The target is the bacterial ribosomal silencing factor RsfS, a small protein that binds the large ribosomal subunit and hinders its joining to the small one.

Target sequence: MSLSAEEKAHLSTEAALDKKASHVVLLDVRRTSSFTDYFLICSGSSDRQVQTIADAIDESLGKRGIAALGVEGYQEARWVLMDYGDLVIHIFQEETRRYYDLERLWGSAAQLPTPQGSPVQP

The site mixes greasy and charged surface. Strands supply F39, L69, W79, L81 and V88, along with the acidic E72 and D83. Helices add Y100, L102, L105, W106 and the basic R104, while a loop contributes S34 and F35.

The binder is a 66-residue minibinder that meets this site mainly through its second and third helices.

Starting binder: EALRALRRIARRYSGPNITLMELIEFAQEAYALVREYDLSEEEQEEVAREMEEAAERYKRRRRRRQ

Modelled complex:
Amino acid sequence: MSLSAEEKAHLSTEAALDKKASHVVLLDVRRTSSFTDYFLICSGSSDRQVQTIADAIDESLGKRGIAALGVEGYQEARWVLMDYGDLVIHIFQEETRRYYDLERLWGSAAQLPTPQGSPVQP
Amino acid sequence: EALRALRRIARRYSGPNITLMELIEFAQEAYALVREYDLSEEEQEEVAREMEEAAERYKRRRRRRQ
């Protein structure tokens, strides 16, 4: 059974929210990335909650026959990446999320490499 | 010089088994160069080319694991 990136993102968001993920954001990164189409970004409050969110997403998509092509960072659970091809899911602890600030860099193409100014804040 | 800094960063991420986390970190560092320097159009194109090459290495690795 095959799902679109948006359908995978919807199921993943539901699974993450069920495990009390916070600050769930979906970014269209097709203009700034050649390795995926969307980032789904969310936060957990601890190593265990981050792992629980990742497990819930894996189970939800797994019920539809969809397995991640790769998973990184699961053991340390500061930043877990789940690569589904056209969707990459990022599960952060907030300190790490603030450090990388993916939303600013990858969110709006208008803020990326300009000689003139800083990105526009959301 | 911006190009020398770019090459140093690119060398740090030049391995054949680049991870997704490393690819994103490389992009973060490359974009920081663009923001710090007043890059010519040619220099910006070189940054974009380096980033695309890294993304292609990651995508090839990803395909091999399927």
């Amino acid at each position: 059974m095959s799902l679109s990136a948006e359908e995978k993102a919807h199921l993943s968001t539901e699974a993450a929210l069920d495990k009390k993920a916070s600050h769930v954001v979906l970014l269209d990164v097709r203009r700034t990335s050649s390795f995926t189409d969307y980032f789904l970004i969310c936060s957990g409050s601890s190593d265990r909650q981050v792992q629980t969110i990742a497990d819930a997403i894996d189970e939800s998509l797994g019920k539809r026959g969809i397995a991640a092509l790769g998973v990184e960072g699961y053991q340390e659970a500061r930043w877990v990446l789940m690569d589904y091809g056209d969707l990459v899911i990022h599960i952060f602890q907030e300190e790490t999320r603030r450090y990388y600030d993916l939303e600013r860099l990858w969110g709006s193409a208008a803020q990326l490499p300009t000689p003139q100014g800083s990105p526009v804040q959301p | 010089e911006a190009l020398r800094a770019l090459r140093r960063i690119a060398r740090r991420y030049s391995g054949p088994n680049i991870t997704l986390m490393e690819l994103i970190e490389f992009a973060q560092e490359a974009y920081a160069l663009v923001r710090e320097y007043d890059l010519s159009e040619e220099e910006q194109e070189e940054v974009a080319r380096e980033m695309e090459e890294a993304a292609e290495r990651y995508k090839r690795r990803r395909r091999r694991r399927q």

Structures and outcomes alike are computed, not measured: each replacement is judged by how a structure prediction model rates the resulting interface. Each mutant changes the current lead, the best design so far, which at first is the starting binder.

### Mutant 1: L20G, E25N, R62E

Together, L20G, E25N and R62E are predicted to be strongly deleterious, so the current lead stands. In the lead, L20 on helix 2 nestles against the target's F35, L81, D83 and V88, E25 hydrogen-bonds to the target's Y100, and R62 on helix 3 forms a salt bridge with the target's D83. The mutant has no reliably modelled arrangement, so its new contacts can't be read. R62E probably hurts by setting a negative charge near D83, but the three effects can't be separated.

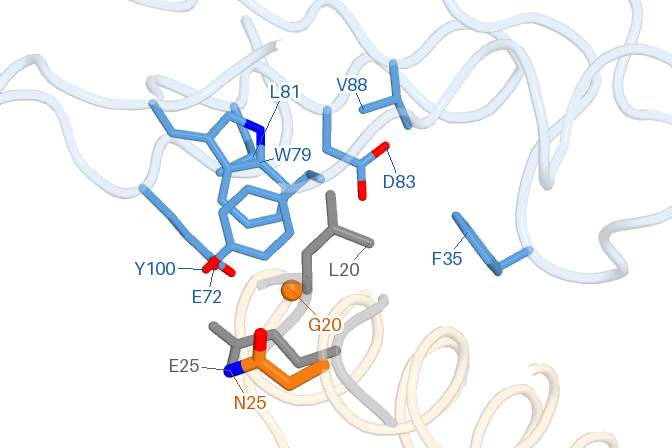
L20G and E25N near target residues F35, W79, L81, D83 and Y100, with the old side chain gray, the new one orange and the target's residues blue; the variant is laid onto the earlier design's pose. In every panel, a dashed line is a polar contact in that particular model; some don't hold up in repeat predictions, and the text doesn't count them.

### Mutant 2: M21R

M21R, on helix 2, is predicted to be neutral, and the lead keeps M21. Both residues hydrogen-bond to the target's E72 through their backbone and lie against its W79 and L81. R21 adds a hydrogen bond to the target's Y100, while E52 elsewhere on the binder loses its bond to the target's S34. Arginine's long chain can plausibly cover greasy surface much as methionine does.

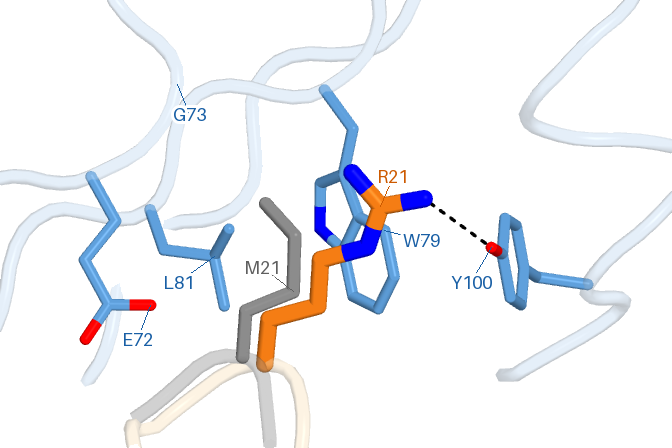
M21R near target residues E72, W79, L81 and Y100.

### Mutant 3: I24T

The single replacement I24T is predicted to be deleterious and is not carried forward. On helix 2, I24 rests against two target tryptophans, W79 and W106. T24 still touches W79 and picks up L102, but it loses W106, and Q28 nearby loses its hydrogen bond to that same tryptophan. Threonine is smaller and more polar than isoleucine, which probably suits this aromatic patch less well.

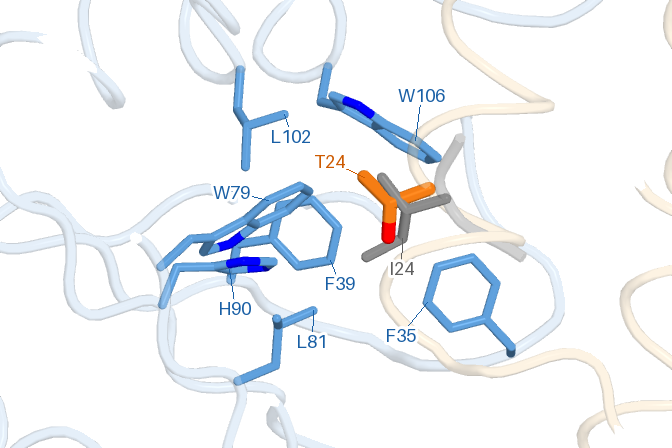
I24T near target residues W79, L102 and W106.

### Mutant 4: L20Q, E52M, Y58M

Combining L20Q, E52M and Y58M is predicted to be strongly deleterious, leaving the lead as it was. Q20 keeps its backbone bond to the target's E72 and its contact with F35 and L81, but loses D83 and V88. M52 gives up E52's hydrogen bond to the target's S34, and M58 trades Y58's hydrogen bond to D83 for contact with F35. Polar glutamine is probably a poor match for the greasy pocket around residue 20, though the trio doesn't isolate that effect.

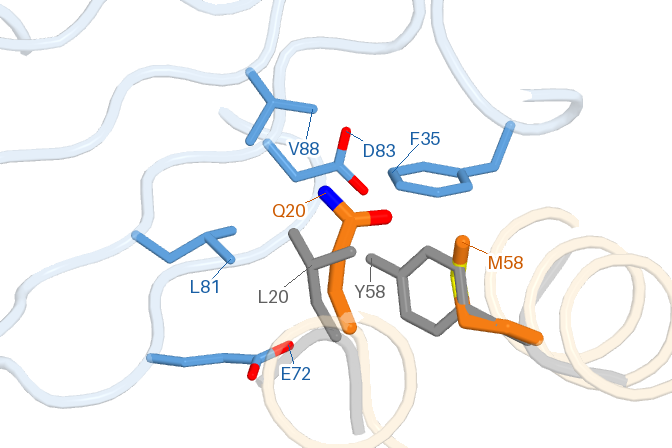
L20Q and Y58M near target residues F35, E72, L81, D83 and V88.

### Mutant 5: A55L

A55L, on helix 3, is predicted to be deleterious, so A55 stays. Alanine only grazes the target's S34 and F35, whereas L55 presses firmly against both. Yet its neighbors lose ground: K59 no longer lies against S34 or F35, and E52 drops its hydrogen bond to S34. The larger side chain may be crowding them.

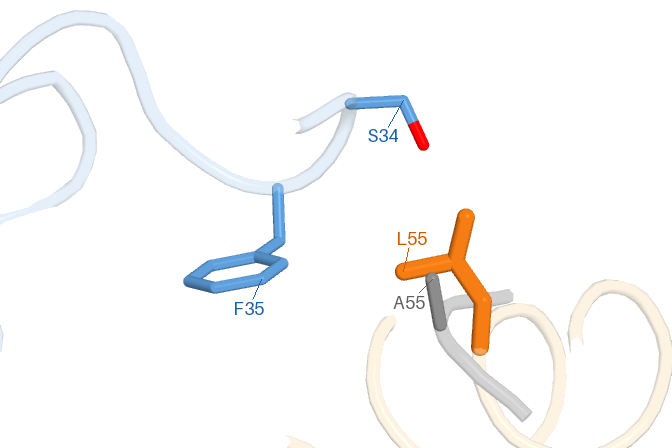
A55L near target residues S34 and F35.

### Mutant 6: L20H, E52L, Q66W

The set L20H, E52L and Q66W is predicted to be strongly deleterious, and the lead is unchanged. H20 retains the backbone bond to the target's E72 and contact with L81, D83 and V88, but not F35. L52 loses the hydrogen bond to the target's S34, and W66, near the binder's end, has no lasting contact where Q66 touched L69. Histidine's polarity may be a poor fit at position 20, but the replacements can't be ranked against one another.

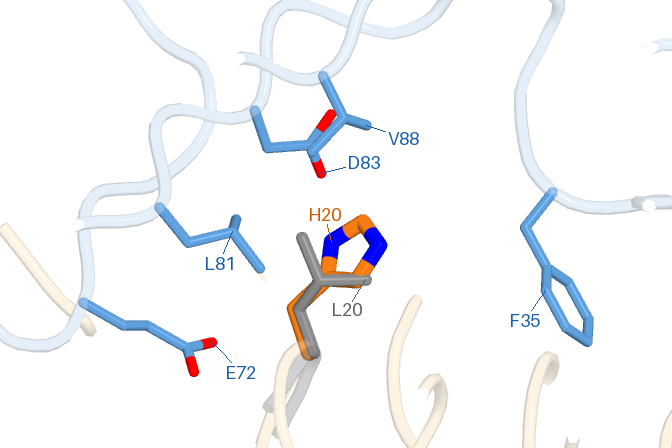
L20H near target residues F35, E72, L81, D83 and V88.

### Mutant 7: M21R, A27Y, Q28I

M21R returns here with A27Y and Q28I; the trio is predicted to be beneficial and becomes the current lead. R21 again bonds to the target's E72 through its backbone and to Y100. Y27 reaches both F35 and W106 on the target, where A27 met only W106. I28 gives up Q28's hydrogen bonds to Y100 and W106 but settles against L102 and L105. Since M21R alone looks neutral in the starting binder, the added aromatic and greasy surface at 27 and 28 may matter more, though neither is tested alone.

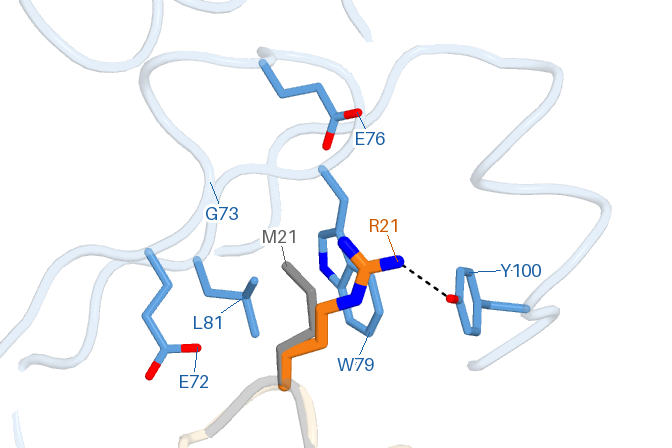
M21R near target residues E72, W79, L81 and Y100.

### Mutant 8: L20E

L20E, tested alone, is predicted to be strongly deleterious; the lead retains L20. The backbone bond to the target's E72 survives, as does contact with L81 and V88, but F35 is lost. The new glutamate also sits near the target's E72 and D83, and repulsion between these negative charges is a likely reason for the drop.

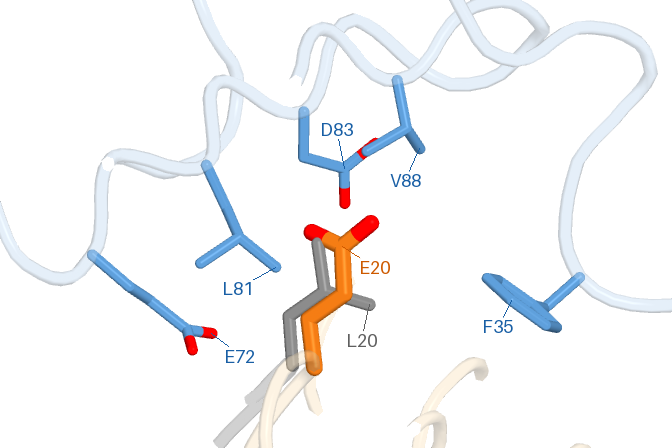
L20E near target residues F35, E72, L81, D83 and V88.

### Mutant 9: R35E

Swapping charge at the end of helix 2, R35E is predicted to be neutral, and R35 remains in the lead. R35 lies near the target's R104, a pairing of like charges; E35 forms a salt bridge with it instead. Meanwhile Y31 loses contact with the target's W106, which may offset the gain.

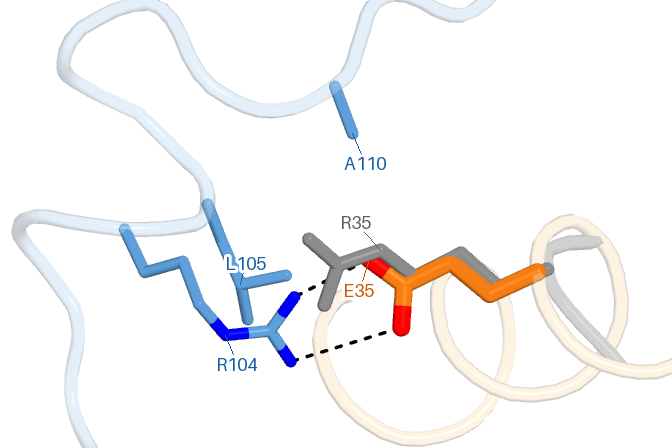
R35E near target residues R104, L105 and A110, with the old binder laid onto the new pose.

### Mutant 10: R21K, A55Q, Y58F

As a group, R21K, A55Q and Y58F are predicted to be deleterious, so none is kept. K21 holds the backbone bond to the target's E72 and gains one from its side chain to the backbone of W79, but loses Y100. Q55 adds hydrogen bonds to the target's S34, while F58 touches F35 and loses Y58's bond to D83. Phenylalanine lacks tyrosine's hydroxyl, so that lost bond may contribute; the group leaves its share unknown.

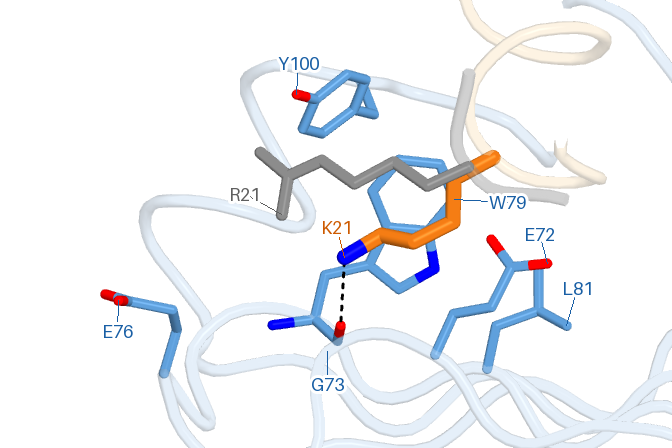
R21K near target residues E72, W79, L81 and Y100.

### Mutant 11: R62K

R62K, on helix 3, is predicted to be deleterious, and the lead keeps its arginine. K62 preserves the positive charge, the salt bridge with the target's D83 and contact with L69. What disappears is R62's hydrogen bond to the backbone of the target's F35, along with K59's contact with F35. Charge alone therefore seems insufficient here.

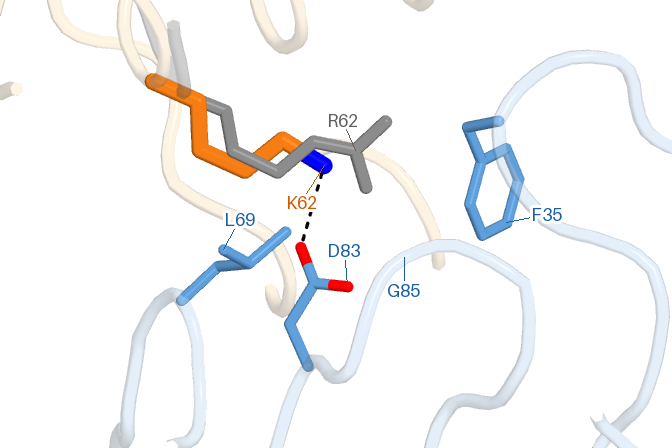
R62K near target residues F35, L69, D83 and G85.

### Mutant 12: R21M, I28M, R62N

The replacements R21M, I28M and R62N are jointly predicted to be deleterious, and the lead doesn't change. M21 regains the target's L81 but loses the bond to Y100. M28 spreads over Y100, L102, L105 and W106. N62, by contrast, merely brushes L69, without the salt bridge to D83 or the bond to F35's backbone. Asparagine is short and uncharged, so R62N is a plausible source of the harm, though not an isolated one.

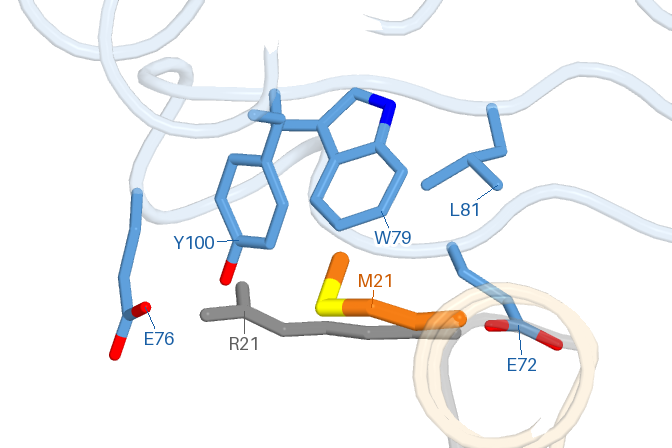
R21M near target residues E72, W79, L81 and Y100.

### Mutant 13: L20I, E25Y, R35K

L20I, E25Y and R35K together are predicted to be strongly deleterious, so the lead carries on unaltered. I20 still touches the target's F35, L81 and V88 but not D83. Y25 swaps E25's hydrogen bond to Y100 for contact with W79 and Y100, and K35 has no lasting contact. Nearby, R21 loses its bonds to E72 (backbone) and Y100, gaining a salt bridge with E72. These mixed changes don't clearly explain so large a drop.

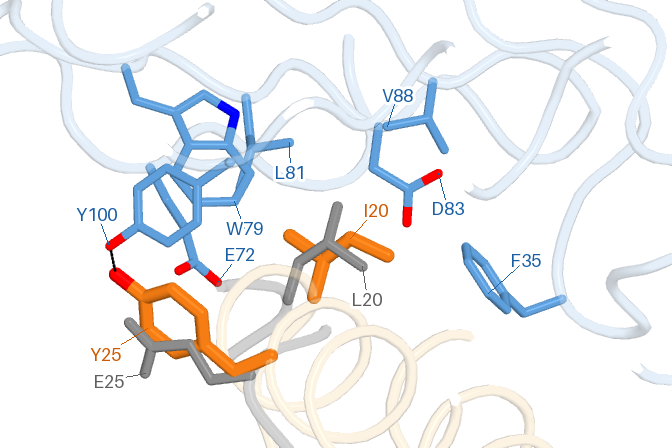
L20I and E25Y near target residues F35, E72, W79, L81, D83, V88 and Y100.

### Mutant 14: E52R

E52R, on helix 3, is predicted to be neutral; E52 stays in the lead. R52 loses the hydrogen bond to the target's S34 and only skims that residue. Y27 now hydrogen-bonds to S34, which may make up for the loss.

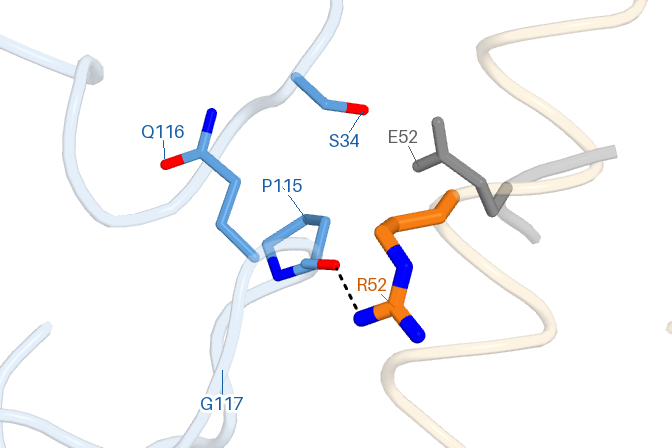
E52R near target residues S34, P115, Q116 and G117.

### Mutant 15: R61V

R61V, also on helix 3, is predicted to be beneficial and joins the current lead. Neither R61 nor V61 has a lasting contact with the target. The one recorded change is next door, where R62 now also touches the target's G85. That is too little to explain the improvement.

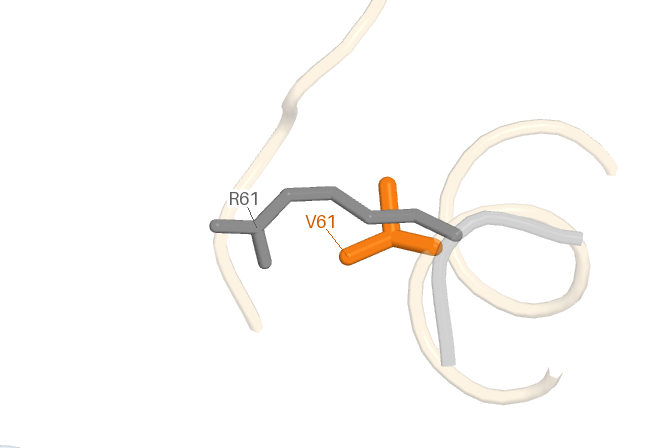
R61V on the binder's third helix, with no target residue close enough to be drawn.

### Mutant 16: I28L, Y31W, E45Q

I28L, Y31W and E45Q are predicted to be neutral as a set, and the lead stays put. L28 touches the target's Y100 and W106 as well as L102 and L105, and W31 adds L112 to Y31's contact with L105. Position 45 has no lasting target contact either way. The extra greasy contact brings no predicted gain, and the contacts don't say why.

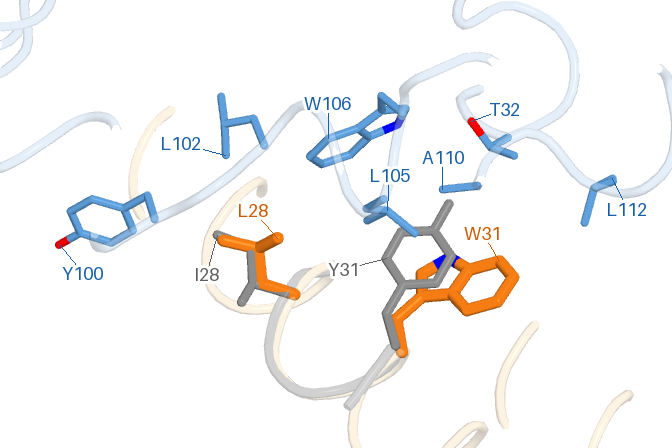
I28L and Y31W near target residues Y100, L102, L105, W106 and L112.

### The final design

The overall best is mutant 15, which carries M21R, A27Y, Q28I and R61V and is predicted to be beneficial relative to the starting binder.

Final binder: EALRALRRIARRYSGPNITLRELIEFYIEAYALVREYDLSEEEQEEVAREMEEAAERYKRVRRRRQ

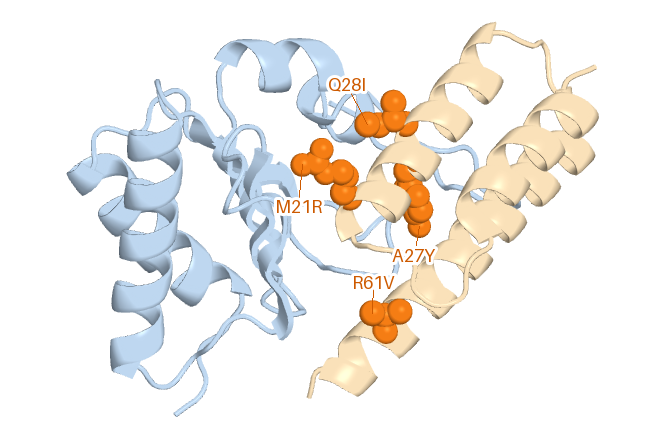
The whole final complex, with the target pale blue, the binder pale orange and the side chains that differ from the start shown as orange spheres.

### What this target wants from a binder

The predictions favor leucine at position 20, set among the target's F35, L81, D83 and V88. Glutamate fails there alone, and glycine, glutamine, histidine and isoleucine all appear in failing combinations. Position 24 favors a greasy side chain against W79 and W106. Tyrosine at 27 and a greasy residue at 28 suit the neighboring aromatic and leucine surface, though their benefit is seen only in combination.

On helix 3, position 62 favors arginine, which pairs with D83 and also bonds to F35's backbone; lysine alone does worse. Y58 is probably worth keeping for its bond to D83, and position 55 favors a small residue, since leucine is predicted to hurt.

Positions 21, 35 and 52 look more forgiving: each tolerates a charge-changing replacement made alone. The main things to avoid are negative charge beside E72 and D83, polar replacements in the greasy patches, and added bulk where neighbors already hold the target. R61V is a reminder that a predicted gain can arise away from the interface, without a clear cause.